Interviewer: The target is the bacterial phosphohistidine phosphatase SixA: MRHAKSSWDDPRLDDFDRPLAPRGRRAAPLMGREIARRGWLPEQVMVSAARRAWQTWRLVASVLEQEETAAKPEEALYMASPETLVEALRRSGGHAQSILLVGHNPGLETFAGRLCGAGSDEDAKEALLDKFPTAAVARFEIEAGWAELDFGAGRLTHFLRPKDFS

The starting minibinder is: MKEIKIDPELEKKILEILEKNYEKALEEAKKNAEDDDLVEVGSWEENGKKYELFISEFGDLFLQIDGKDLSKIKLF

This is the structural model for those sequences.
């Protein structure tokens, strides 16, 4: 999942500390409801420590009734490369049956595009490769264990965007 | 918060690219503000490394070296 829309109202804030905008505060619960309707409840959550990413997860977690899910803000995921994202999943994924990752472009969209492997939904893949907007969710099925995760190992099943449900 | 120190030669190159492209890239970033996308200001290769410079709608600068993690940079 990409973090929801952030605010520009205070130009004195460091980029790391920018909060969600009103649009982002509406989009995150909307996408949380779409995750819930499909039963995609994460067993583990990996979230960037940037304020906008953490706030996105907190709003989604509230809709999913998963505030008790162990999630830590991770500075290493802030503006992380695709390689850093793969390595984080390899190191931390353990035996989790599902993981929600909340991160940033350009690294997140490049990671998601490179993760697409055999059997990926072609329309979802085309939409993902065109643009990965704020609050969008790319859902993959992965047969490999997390420690063996590599690019091309994911089957993209869905690409959900806020505009698809507004 | 990841910030990196920039040596004088790298700073000189960044300032050259900013002089050429800053206003155009910043204007584009402001037009795309609805999706928080960074805009590429320029890219170059030096000493076998690829450098890419990005700008946010706030004028924050991010440097990417060889496709690795983006680092926020400060210019004095």

Designer: Every structure and binding effect here is a computed prediction, not a measurement.

Interviewer: Take A33W+L70Q. The binder's Ala33 makes a backbone hydrogen bond to the target's Lys5, while Leu70 pairs backbones with target Met79 and rests against Pro106. Which way does this push binding?

Designer: Downward, in the prediction, so the starting design remains the current lead. The variant has no reliable placement on the target. Tryptophan may crowd its loop, or polar glutamine may suit the nonpolar Pro106 poorly.

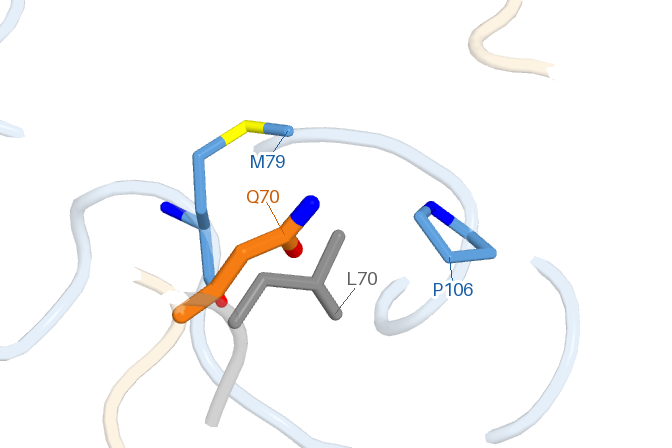
L70Q beside target Met79 and Pro106, with the old side chain gray, the new one orange and target residues blue. In every panel, a dashed line is a polar contact in that particular model; the text goes by what most predictions agree on, which may be fewer bonds.

Interviewer: In D35M+D36Q, binder Asp35 starts with a salt bridge to target Lys131 and contacts with Arg2 and Pro133. Asp36 forms a salt bridge with target Lys5 and hydrogen-bonds to Ser6. Is this likely to hurt?

Designer: Yes, it likely hurts, and the binding arrangement becomes uncertain. Both swaps remove negative charge facing a basic patch, a plausible cost that I can't divide between them.

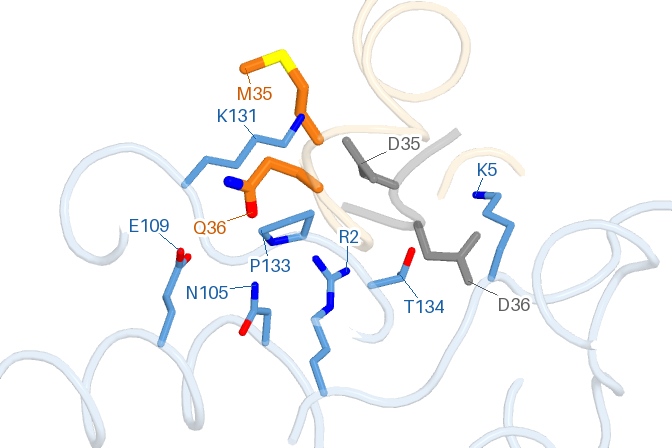
D35M+D36Q laid onto the earlier pose, near target Arg2, Lys5, Lys131 and Thr134.

Interviewer: D35L+K68L replaces that same Asp35, plus binder Lys68, which only grazes target Ser81. Does binding rise?

Designer: No, it is predicted to fall, with no dependable docked structure. Leucine is about aspartate's size but cannot form a salt bridge, which may matter here, though the second swap could contribute.

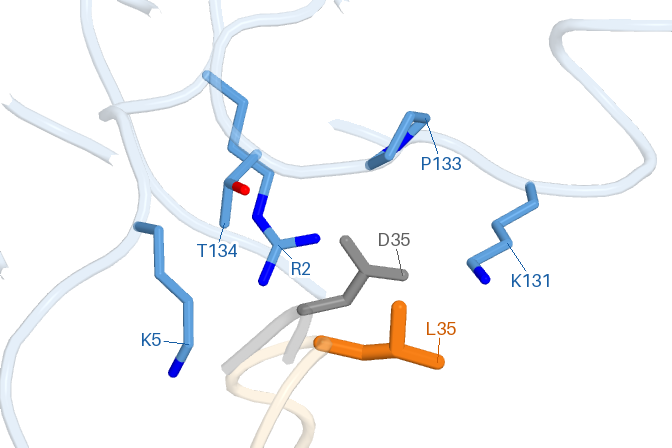
D35L among target Arg2, Lys5, Lys131, Pro133 and Thr134.

Interviewer: E34N+L70I changes binder Glu34, salt-bridged to target Arg23, and Leu70, beside target Met79 and Pro106. What's the verdict?

Designer: Favorable: stronger predicted binding, making this the current lead. Asn34 has no lasting contact, but Asp35 takes over target Arg23 and hydrogen-bonds to Thr134's backbone, giving up its Lys131 salt bridge. Ala33 loses its bond to target Lys5. Ile70 keeps its contacts and adds packing against Met79. Either the rearranged acidic loop or isoleucine's branched shape could explain the gain.

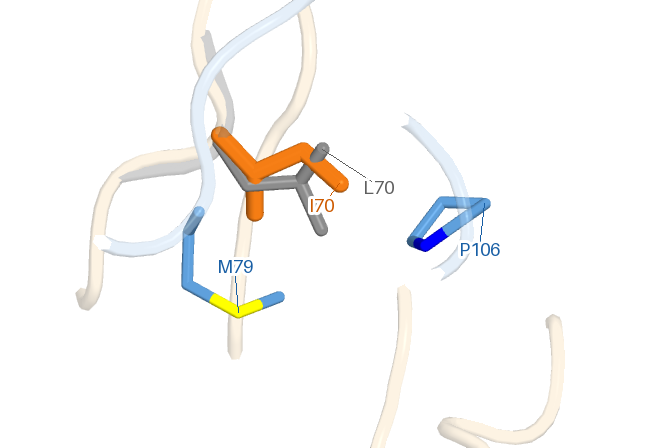
L70I next to target Met79 and Pro106.

Interviewer: Now F58K+D69Y. Binder Phe58 lies against target Trp8, Asp10, Pro11 and Arg18. Asp69 hydrogen-bonds to target Ser81 and Thr84. Which way does binding move?

Designer: Sharply downward, as modelled, leaving no trustworthy complex. Lysine could be repelled by target Arg18, and bulky tyrosine is unlikely to reproduce aspartate's close hydrogen bonds.

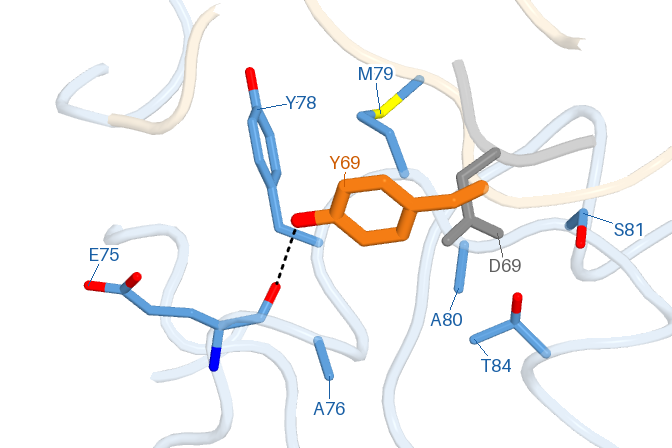
D69Y near target Met79, Ala80, Ser81 and Thr84.

Interviewer: Is D69A alone likely to hurt, given that aspartate's bonds to target Ser81 and Thr84?

Designer: Yes, the predicted loss is large, and the binder's position is unresolved. This isolates Asp69. Alanine adds no bulk, so the likely cause is losing the carboxylate, which accepts hydrogen bonds from Ser81's backbone and both target hydroxyls.

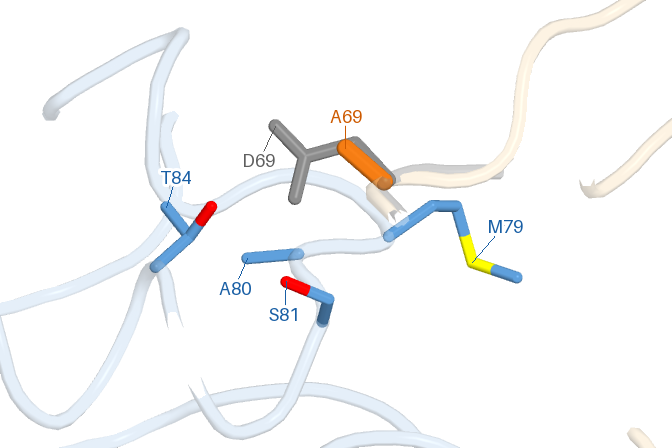
D69A laid onto the earlier pose, beside target Ala80, Ser81 and Thr84.

Interviewer: P8E+K68R changes binder Pro8, in the first helix with no regular target contact, and Lys68, at the edge of target Ser81. Does binding rise?

Designer: Yes, it is predicted to rise, and both swaps join the current lead. Glu8 makes no steady contact, and Arg68 still only brushes Ser81. Elsewhere, binder Asp37 gains a hydrogen bond to target Asn105. The effect may be indirect, since the swapped residues' contacts don't explain it.

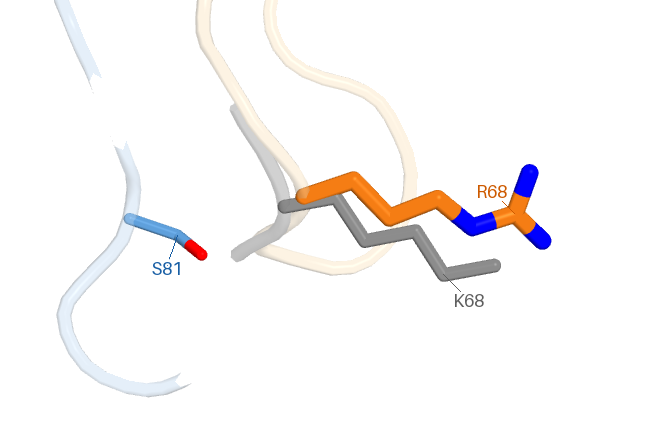
K68R near target Ser81.

Interviewer: What's the verdict on D36H+F58Q? Binder Asp36 nestles against target His3 and Thr134, pairs with Lys5 and hydrogen-bonds to Ser6 and Trp8. Phe58 covers the target patch around Trp8 and Pro11.

Designer: Unfavorable: much weaker predicted binding, without a credible docking position. Histidine is larger and lacks the negative charge, so it probably disrupts Asp36's network. Glutamine's share is unknown.

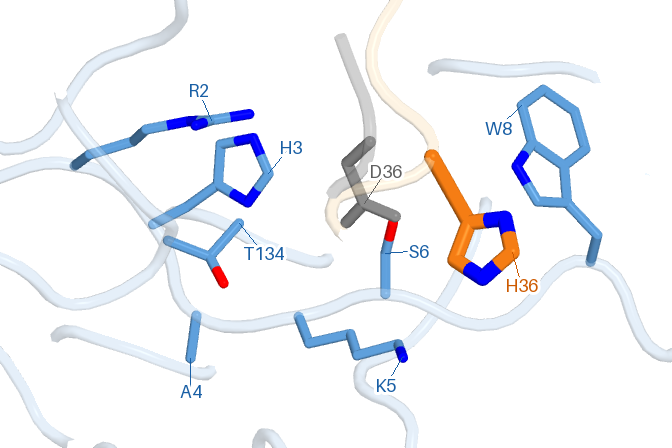
D36H among target His3, Lys5, Ser6, Trp8 and Thr134.

Interviewer: And F58S by itself, replacing the ring that touches target Trp8, Asp10, Pro11 and Arg18? Which direction?

Designer: Upward, by the prediction, so Ser58 enters the current lead. It touches only Trp8. Fewer contacts don't readily explain a gain, though a small polar residue may let this loop settle more comfortably. Evidently the ring is dispensable, so losing it needn't explain the earlier lysine and glutamine results.

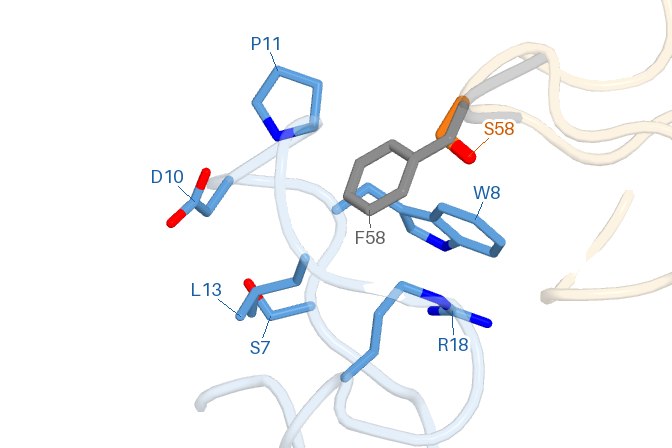
F58S facing target Trp8, Asp10, Pro11 and Arg18.

Interviewer: D36T+K72H replaces binder Asp36, bonded to target Lys5, Ser6 and Trp8, and Lys72, salt-bridged to target Asp14. Is it likely to hurt?

Designer: Yes, it likely hurts badly, and no clear binding mode emerges. Threonine can hydrogen-bond but is uncharged, and histidine is mostly neutral, so two salt bridges are probably forfeited together.

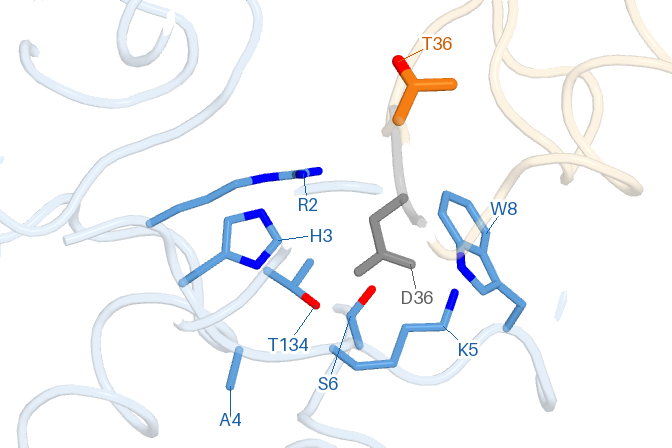
D36T laid onto the earlier pose, near target Lys5, Ser6, Trp8 and Thr134.

Interviewer: In E57F+I70L, binder Glu57 begins packed against and hydrogen-bonded to target Trp8, and Ile70 against Met79 and Pro106. Does binding rise?

Designer: No, the computed binding falls steeply. Phe57 touches Trp8 but cannot make that hydrogen bond. Leu70 keeps the backbone pairing and Pro106 but loses its packing on Met79, which binder Phe62 picks up. Binder Asp36 gains a salt bridge to target Arg18, while Asp35 loses Arg23 and Ala33 loses a backbone bond to Lys131. These shifts suggest a poorer fit, attributable to neither swap alone.

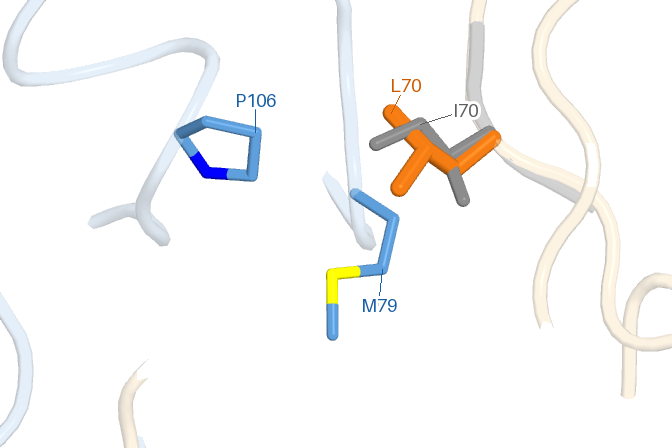
I70L beside target Met79 and Pro106.

Interviewer: What's the verdict on D37Q? Binder Asp37 has a salt bridge to target Arg2 and a hydrogen bond to Asn105, but sits near the like-charged Glu109.

Designer: Unfavorable: far weaker predicted binding, and the complex can't be placed with any assurance. As a lone swap, it suggests that the short acidic side chain's fit with Arg2 and Asn105 outweighs any repulsion from Glu109.

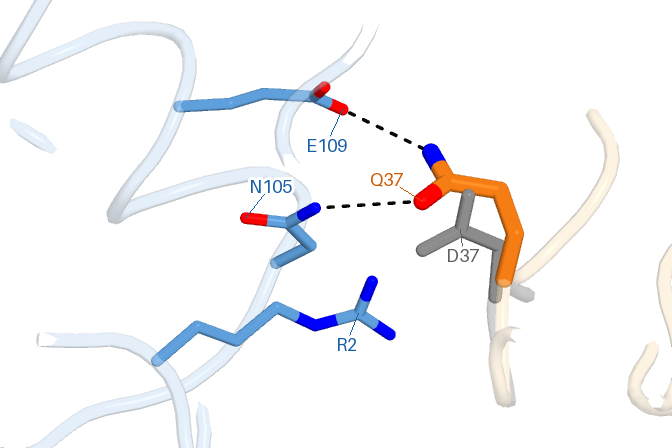
D37Q among target Arg2, Asn105 and Glu109.

Interviewer: Consider A33Q+F62L. Binder Ala33's backbone bonds to target Lys131, and Phe62, on a strand, leans on target Asp15. Where does binding go?

Designer: A long way down, in the prediction. Gln33 only skims Lys131, and Leu62 has no consistent contact. Binder Asp37 moves from target Asn105 and Glu109 to a salt bridge with Lys131, and binder Leu38 leaves target Met79. Extra bulk at 33 or reduced bulk at 62 may unseat that loop.

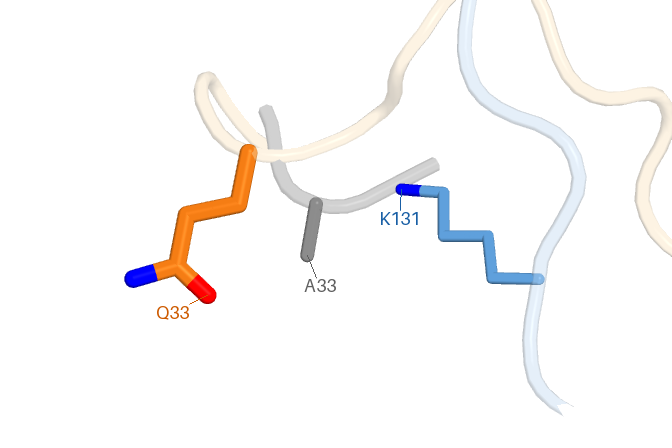
A33Q next to target Lys131.

Interviewer: R68I+D69E changes binder Arg68, marginally touching target Ser81, and Asp69, which rests on Ala80 and bonds to Ser81 and Thr84. Is that likely to hurt?

Designer: Yes, a large loss is predicted. Ile68 stays peripheral, Glu69 holds no stable contact, and binder Ile70 loses its backbone bond to target Met79. Glutamate keeps the charge, but its extra carbon may push this loop out of register.

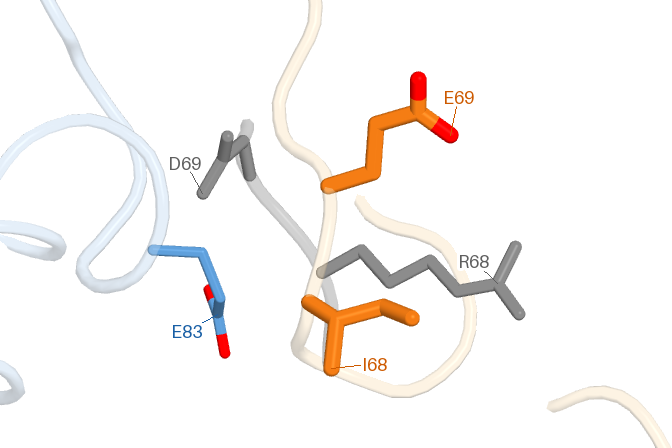
R68I+D69E near target Glu83, with the old binder laid onto the new pose.

Interviewer: Does binding rise with L38F+D69E? Binder Leu38 sits against target Met79, and Asp69 has its bonds to Ser81 and Thr84.

Designer: No, it is expected to drop heavily, and the docking is too uncertain to read contacts from. Phenylalanine might crowd Met79, but glutamate's length is again a suspect.

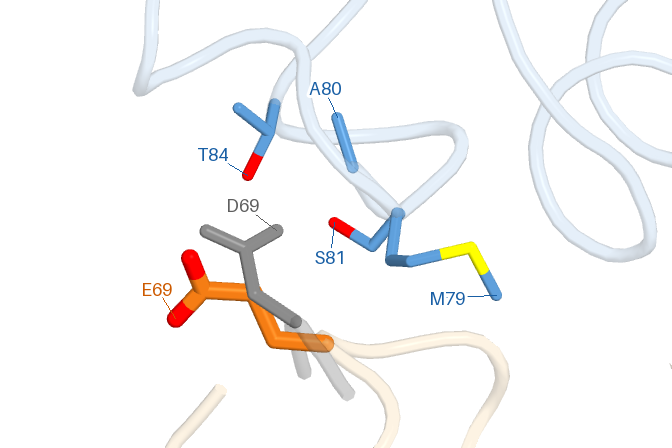
D69E near target Met79, Ala80, Ser81 and Thr84.

Interviewer: What's the verdict on D36A+R68K? Binder Asp36 holds target Lys5, Ser6 and Trp8, while Arg68 scarcely reaches Ser81.

Designer: Unfavorable: much weaker modelled binding, with no settled orientation. Lys68 was present in earlier designs that docked, so suspicion falls mainly on alanine, which offers neither charge nor side-chain hydrogen bonds.

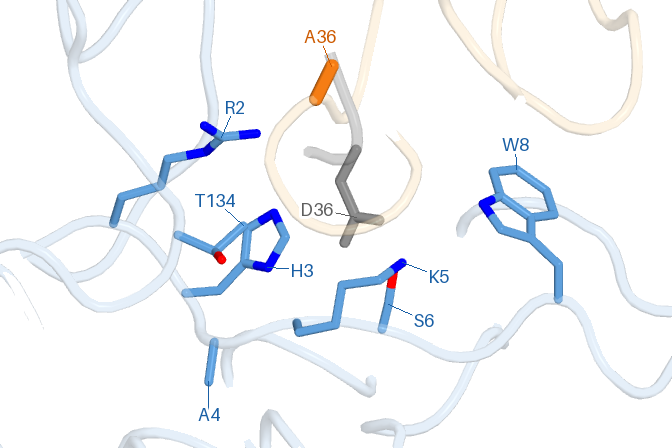
D36A among target His3, Lys5, Ser6, Trp8 and Thr134.

Interviewer: E3K+S71V alters two binder loop residues, Glu3 and Ser71, neither in sustained contact with the target. Which way does it push binding?

Designer: Upward, as computed, and it becomes the current lead. Neither Lys3 nor Val71 engages the target steadily, so contacts offer no explanation. Valine might stiffen the loop carrying Asp69 and Ile70, but that is conjecture.

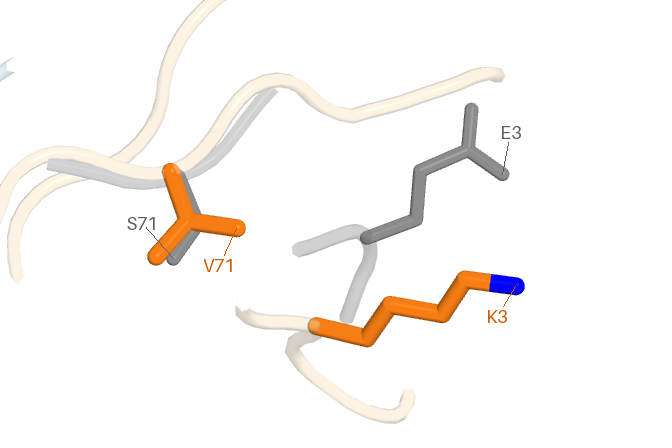
E3K+S71V, with no target residue close enough to draw.

Interviewer: Is K2E+D69E likely to hurt? Binder Lys2 lightly touches target Ala76 and Thr84, and Asp69 bonds to Ser81 and Thr84.

Designer: Yes, the predicted damage is severe. Glu2 has no lasting contact, and Glu69 keeps only a hydrogen bond to Thr84. Binder Asp60 moves away from the like-charged target Asp15, but Leu38's packing and Ile70's backbone bond to target Met79 both disappear. Glutamate at 69 is never tested alone, yet every variant carrying it fares badly, suggesting that reach matters as well as charge.

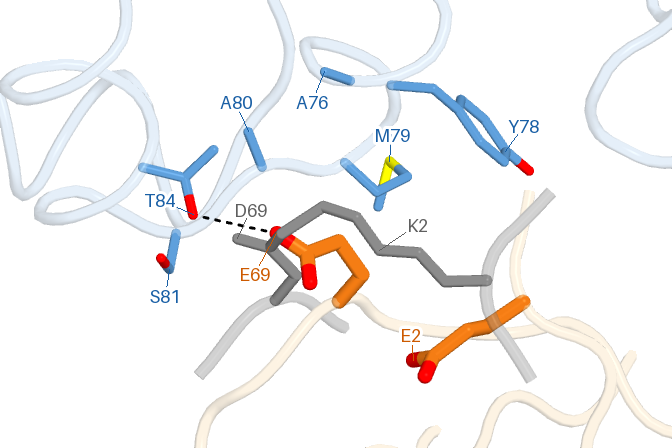
K2E+D69E near target Ala76, Met79, Ser81 and Thr84.

Interviewer: Which design is best overall?

Designer: The one carrying E3K+P8E+E34N+F58S+K68R+L70I+S71V. It is predicted to bind far better than the start, with a confidently modelled interface. Its sequence is: MKKIKIDEELEKKILEILEKNYEKALEEAKKNANDDDLVEVGSWEENGKKYELFISESGDLFLQIDGRDIVKIKLF

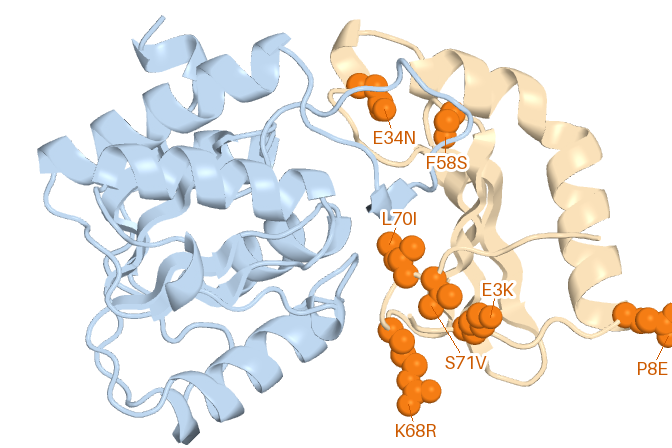
The final complex, with the target pale blue, the binder pale orange and side chains that differ from the start as orange spheres.

Interviewer: What does this target want from a binder?

Designer: The predictions favor aspartates at binder positions 35, 36 and 37. Asp35 meets target Arg2, Arg23 and Thr134; Asp36 meets Lys5, Ser6 and Trp8; Asp37 meets Arg2 and Asn105. They also favor Asp69 against target Ser81 and Thr84. Single swaps support Asp37 and Asp69, whereas the evidence for the other two comes from pairs.

Around target Met79, the favored design has aliphatic Leu38 and Ile70, with Ile70's backbone bond intact. Beside target Trp8, it has hydrogen-bonding Glu57 and a small serine at 58, which does better than phenylalanine. Ala33, Phe62 and Lys72, the partner of target Asp14, look worth keeping, though none is tested alone.

The predictions argue against neutralizing the acidic loop, shrinking or lengthening Asp69, and assuming that a larger hydrophobic side chain will improve the fit.